# Mutating a minibinder against an ABM domain-containing protein

The target is an ABM domain-containing protein.

Target sequence: MIAVLFEAFPAEGKWDEYLDIAAELRPELSKLPGFIAIERFQSLTNPKKVLSLSFWQDESAISQWRAMEKHRIAQKQGRESVFEHYRLRVASVLRDYGMTEREQAPLDSQVIHNEQH

Starting binder: SLSEENRKELVAELKELAEEFIKNGFPKEVAESAFDTLIKFAEKHPGVKKDFIVEAATTFFEEAAAASQ

Predicted complex (target, then binder):
């Protein structure tokens, strides 16, 4: 499972437009192979920061780097920016467990052995 | 309101974007559905500039593509 962490600072006055477009495109994400979930969060300590957190299957083969380079060059040539800046991180989820979902929780064979008395 | 000329320009840019995504393995039906969604958005919100819509769409799909290997 892959986690994508997108930290974004929408440009001044562009917050509502960004979120409206993102909401319109949200159903398109659910059609993508390997999509699991997405949720957006506002930072408690920096109200101008949004975190977009998404989860994907490891087998996703969609690459956007080649498709994006042409449009990134056009943006630098005077197009209006959506963001003051952003940063994107891609991470592998090593373990996925919760309060009741314990299959991937760390095992402690030493505790089990000590409790056999 | 969205002028006929601005609509034609937006359609041309979104079509080019969708074709680049499809060429790189993005599912065709999803790219075309997103294209239609963005055209409808622009018609409902004529005050939102076409370049902003194209940039936001590009960044939105970059988020999806970042999961690619």

All structures and binding effects here come from computation rather than measurement.

Round 1. The binder receives F61M and A65E. F61 has no steady target contact, and A65 rests against target I62. The mutant is predicted to bind about as well as the starting design, which remains the incumbent. M61 stays unengaged and E65 lies against target W65, so neither position seems decisive.

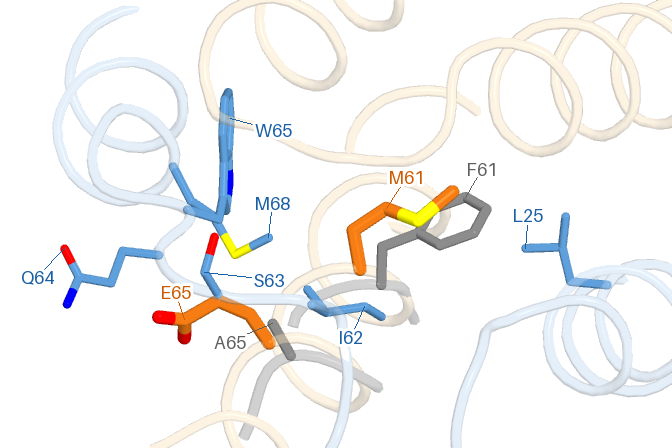
Binder A65E and F61M near target I62, W65 and M68, with old side chains gray, new ones orange and target residues blue. Each close-up shows one of several predicted models, with close polar atoms joined by dashes; the discussion ignores those that don't recur across predictions.

Round 2. The mutations are T59I and E63I. T59 touches target F6 and F83, while E63 touches target F6, forms a salt bridge with R40 and hydrogen-bonds to S52. The pair is predicted to make the binder more potent and is carried forward. Both isoleucines keep the aromatic contacts, though the polar bonds disappear. Nonpolar side chains probably suit this patch of the target's sheet and its surroundings, where a carboxylate would be costly to bury.

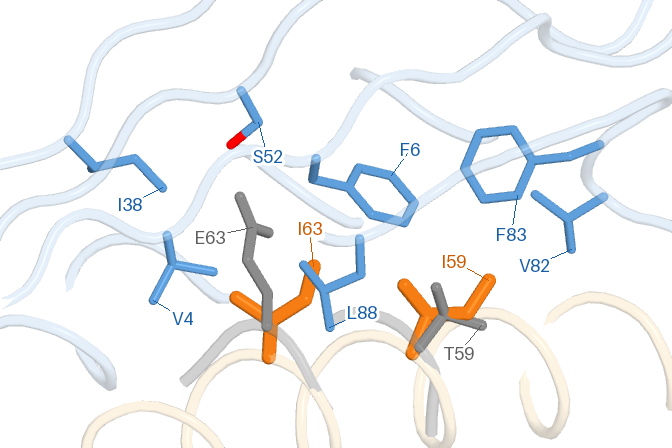
Binder E63I and T59I with target F6, S52 and F83.

Round 3. S33G removes hydrogen bonds to target E28 and K31, and G47A replaces a residue that grazes target E17. Predicted binding is on par with the incumbent, which stays. G33 only brushes target E28, and A47 has no steady partner. The serine's bonds appear dispensable, perhaps because water can replace them.

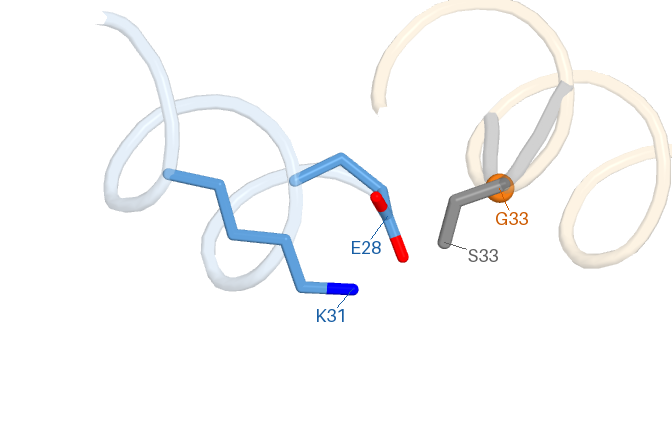
Binder S33G with target E28 and K31.

Round 4. D51R, E55L, A56V and E62Y come together. D51 has no steady contact, E55 touches target V82, A56 touches target I21, and E62 grazes target E69, R72 and Y86. The predicted result is poorer binding, and the set is dropped. R51 and L55 meet target V82, V56 adds target Y18, and Y62 lies against target W65 and Y86. Binder F52 loses target V82, so the added bulk may displace existing packing.

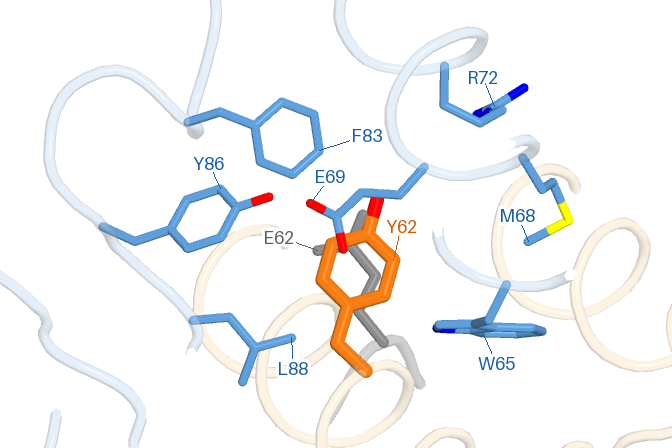
Binder E62Y with target W65, E69, R72 and Y86.

Round 5. The mutations are F60N, E62L, A64I and A66V. F60 sits against target L25, E28 and L29. The others only graze the target, E62 near R72, A64 near L29 and A66 near L88. Carrying these, the binder is expected to be weaker than the incumbent. N60 retains only target L25, while L62 reaches target W65, M68 and E69, I64 meets target L29 and L32, and V66 forms a backbone hydrogen bond to target S60. A small polar amide among leucines is a plausible cause, though it is not tested alone.

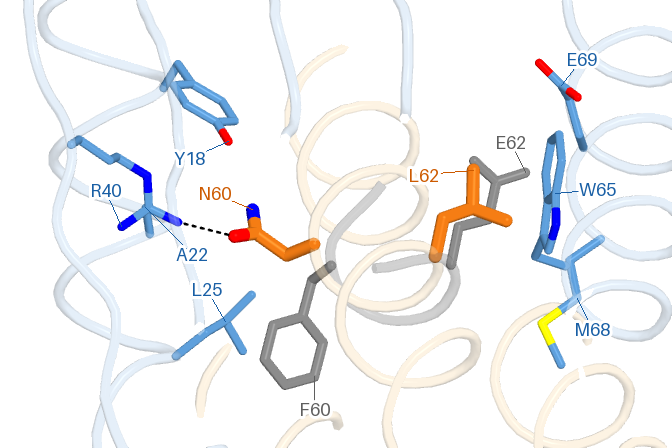
Binder E62L and F60N with target L25, W65, M68 and E69.

Round 6. F41L and F60L replace rings that contact target D20, I21 and E24, and target L25, E28 and L29, respectively. Against the incumbent, predicted binding comes out worse. L41 loses target D20, and L60 shifts to target Y18, I21, A22 and L25. Thinner coverage of the target helix by residue 41 may contribute, but the two changes are not separated.

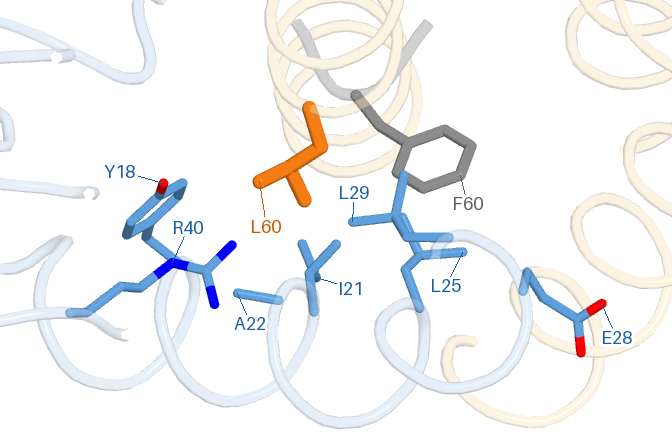
Binder F60L with target Y18, I21, A22, L25, E28 and L29.

Round 7. The binder receives N24D, F26G, V30M and F52V. N24 touches target M68, F26 touches target L32, and V30 touches target E28, K31 and L32. F52 nestles among target K14, E17, Y18, I21 and V82. The mutant is predicted to bind far less avidly than the incumbent. No reliable complex emerges, so new contacts are unknown. Removing both phenylalanines may undo well-fitted packing at opposite ends of the interface.

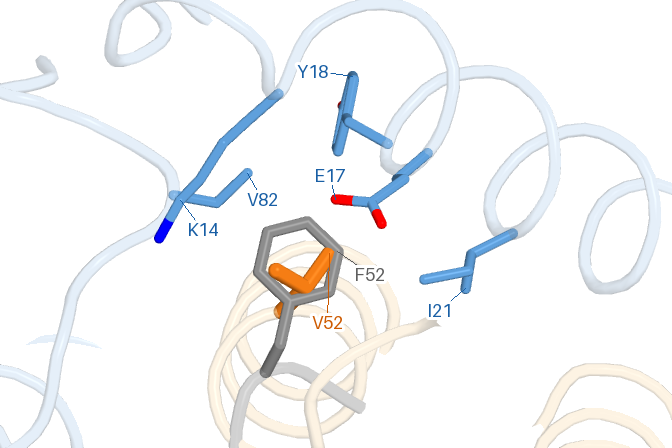
Binder F52V with target K14, E17, Y18, I21 and V82.

Round 8. The mutations are E13Y, F26L, F52Y and E62M. E13 has no steady partner, F26 touches target L32, F52 occupies the site around target Y18 and V82, and E62 grazes target R72 and its neighbors. The set is predicted to leave the binder much less potent. Its placement is too uncertain to interpret. Positions 26 and 52 have again changed together, suggesting that at least one tolerates even conservative replacement poorly.

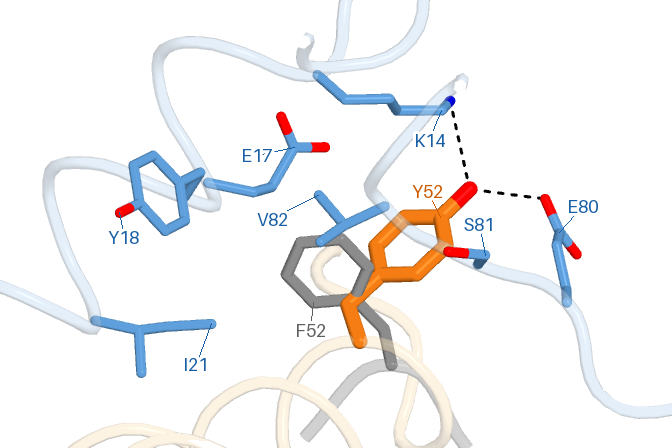
Binder F52Y with target K14, Y18, I21 and V82.

Round 9. E20T, N24L, F60L and A66Y are combined. E20 grazes target M68 and N24 rests on it, F60 contacts target L25, E28 and L29, and A66 brushes target L88 and V90, among others. Computed binding matches the incumbent, which is retained. T20 disengages, L24 keeps target M68, and Y66 meets target W65 and V90. L60 shifts as in round 6, while binder F61 moves onto target L25 and L29. Leucine is thus tolerated at 60 here, possibly because its neighbor compensates.

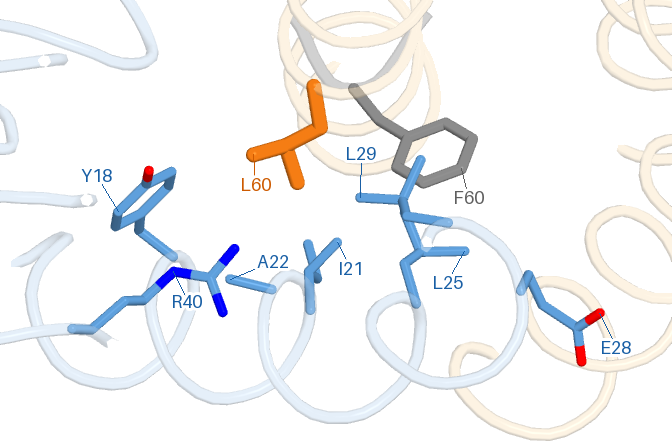
Binder F60L with target Y18, I21, L25 and L29.

Round 10. The mutations are F21M, V30Q, E55Q and A66V. F21 has no steady contact in the incumbent, V30 touches target E28, K31 and L32, E55 touches target V82, and A66 grazes the area around target L88. The prediction is poorer binding. M21 reaches target M68, Q55 hydrogen-bonds to the backbone of target E80 and V82, and V66 meets target V4 and W56. Binder Q30 and A34 both lose target E28, which may outweigh those gains.

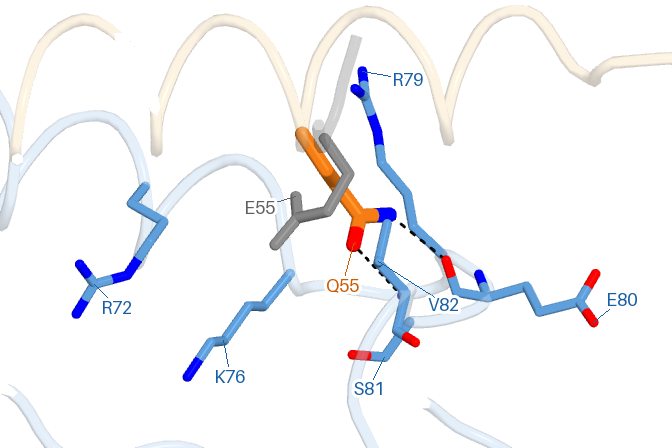
Binder E55Q with target E80, S81 and V82.

Round 11. F26I, S33R, V48P and E62N come together. F26 touches target L32, S33 hydrogen-bonds to target E28 and K31, V48 touches target E17, and E62 skims target E69, R72 and Y86. With these, the binder is expected to be far weaker than the incumbent. It finds no dependable position on the target. Loss of F26 is again a suspect, although proline could also distort the binder's loop at 48.

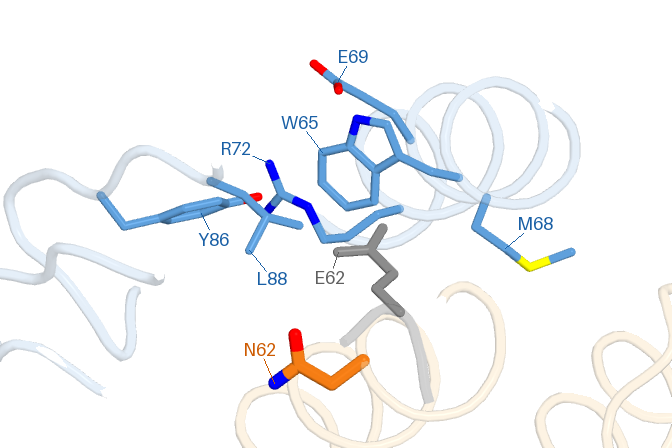
Binder E62N, overlaid on the incumbent's pose, with target E69, R72 and Y86.

Round 12. K49Y changes a residue without a steady partner, and I63Q changes one resting on target F6. The comparison with the incumbent predicts weaker binding. Y49 remains unengaged, while Q63 exchanges target F6 for a hydrogen bond to target S52. As in round 2, nonpolar packing here seems worth more than a polar bond.

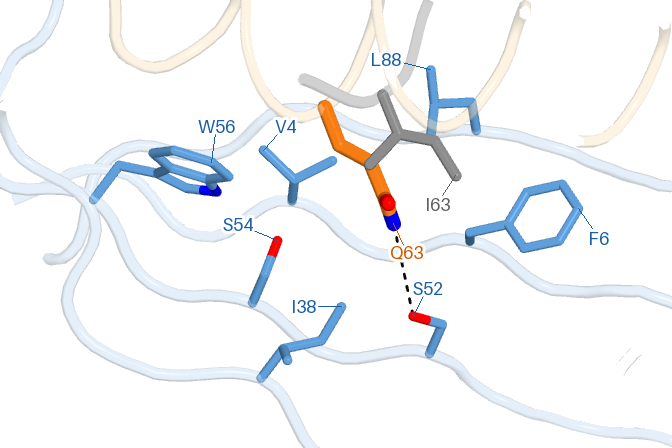
Binder I63Q with target F6 and S52.

Round 13. The binder receives L38V, D51Y, I63Y and A66W. L38 touches target L25, D51 has no steady contact, I63 touches target F6, and A66 lightly meets target L88 and V90. The mutant is predicted to bind much less avidly than the incumbent. No trustworthy arrangement is found. Large rings at both 63 and 66 may crowd the target's sheet, though the shorter residue at 38 could also matter.

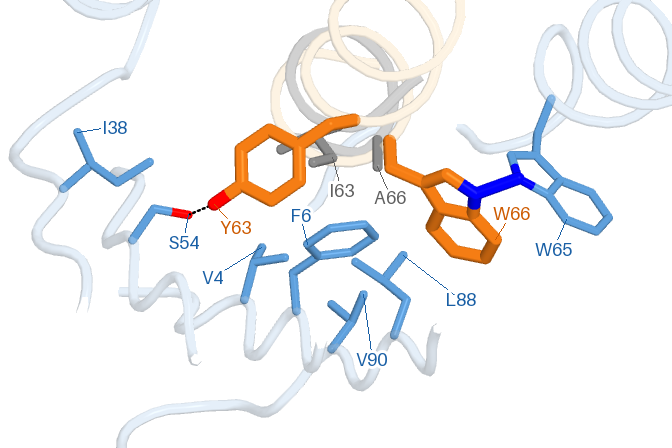
Binder I63Y and A66W with target V4, F6, L88 and V90.

Round 14. The mutations are A34V, T37I, F41Y and T58E. A34 touches target E28, T37 touches target E24 and hydrogen-bonds to E28, F41 covers target D20, I21 and E24, and T58 grazes target R72. Together they are predicted to make the binder more potent, and this becomes the incumbent. V34 and I37 both reach target L25, Y41 adds a hydrogen bond to target D20, and E58 forms a salt bridge with target R79. Fuller burial of the leucine and well-matched polar groups are likely contributors, with no single mutation isolated.

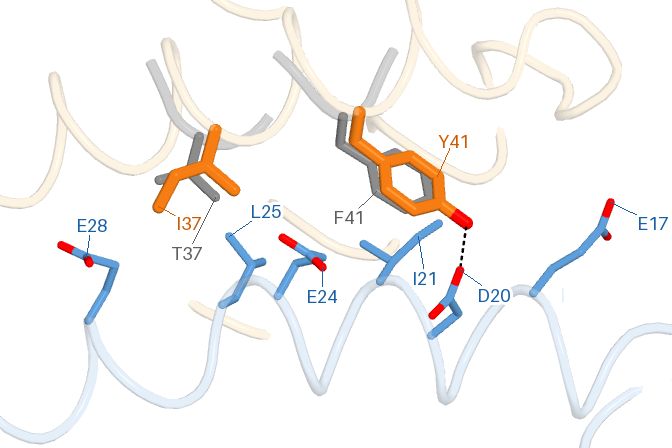
Binder F41Y and T37I with target D20, I21, E24, L25 and E28.

Round 15. K44R alters a residue with no steady contact, and D51S alters one that now lies against target R79. Predicted binding is worse than that of the incumbent. R44 stays unengaged, and S51 merely brushes target E80. Removing a negative charge beside the target's arginine may explain the loss.

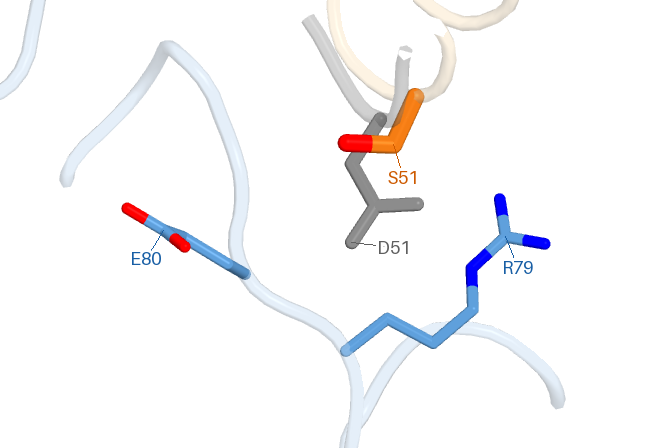
Binder D51S with target R79 and E80.

Round 16. E13R, A18V, F21E and E55G are combined. E13 and A18 have no steady contacts, and F21 touches target M68. E55 touches target S81 and F83 and hydrogen-bonds to S81 and the V82 backbone. The predicted result is improved binding, and the set is carried forward. R13 and V18 remain unengaged, and G55 only skims target G78, R79 and V82. E21 forms a salt bridge with target R72, and binder E20 gains a hydrogen bond to target H71. These polar pairings may drive the gain, and glycine may ease the approach to the target.

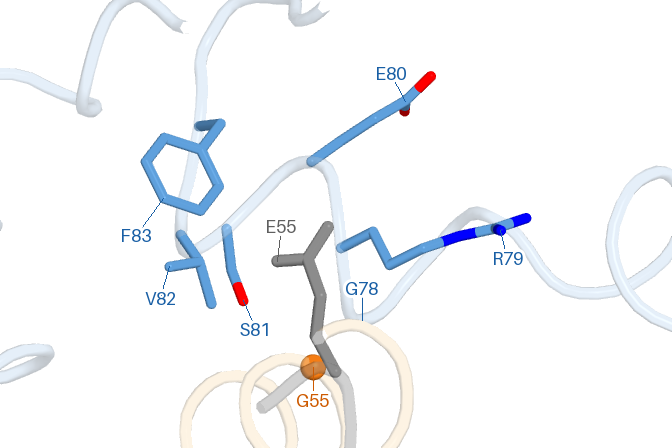
Binder E55G with target G78, R79, S81, V82 and F83.

Round 17. The mutations are V30F, L38Y, I53H and A65V. V30 touches target E28, K31 and L32, L38 touches target L25, I53 grazes target I21, and A65 grazes target W65, A67 and R72. Carrying them, the binder is predicted to be far weaker than the incumbent. The model cannot place it with confidence. Rings at 30 and 38 may be too large to sit against the target helix.

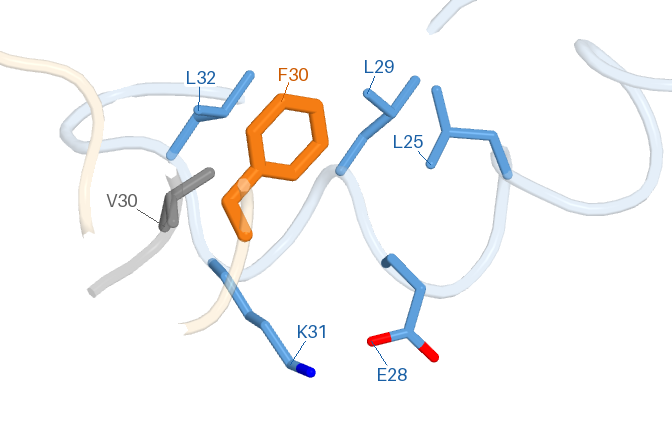
Binder V30F with target E28, K31 and L32.

The best design is that of round 16, which also carries the mutations of rounds 2 and 14. It is predicted to bind far better than the start, with a confidently modelled interface.

Final binder: SLSEENRKELVARLKELVEEEIKNGFPKEVAESVFDILIKYAEKHPGVKKDFIVGAAEIFFEIAAAASQ

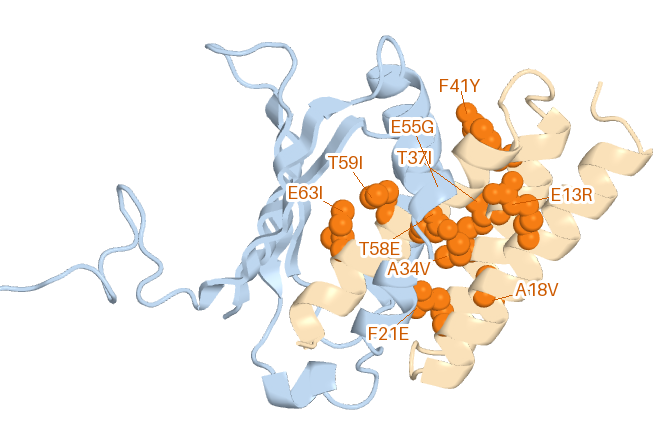
The final complex, with the target pale blue, the binder pale orange and side chains that differ from the start as orange spheres.

The predictions favor a nonpolar core, with isoleucines at binder 59 and 63 against target F6, and binder V34, I37, L38 and F60 around target L25. They favor keeping binder F26 and V30 by target L32, and F52 by target Y18 and V82. Around this core, they favor binder Y41 bonded to target D20, acidic residues at binder 21 and 58 facing target R72 and R79, and retention of binder D51. Glycine is accommodated at binder 55.

They argue against polar residues at binder 60 or 63, large rings at 30, 38 or 63, and replacement of F26 or F52. Since every round changes several residues, these preferences are inferences from combinations.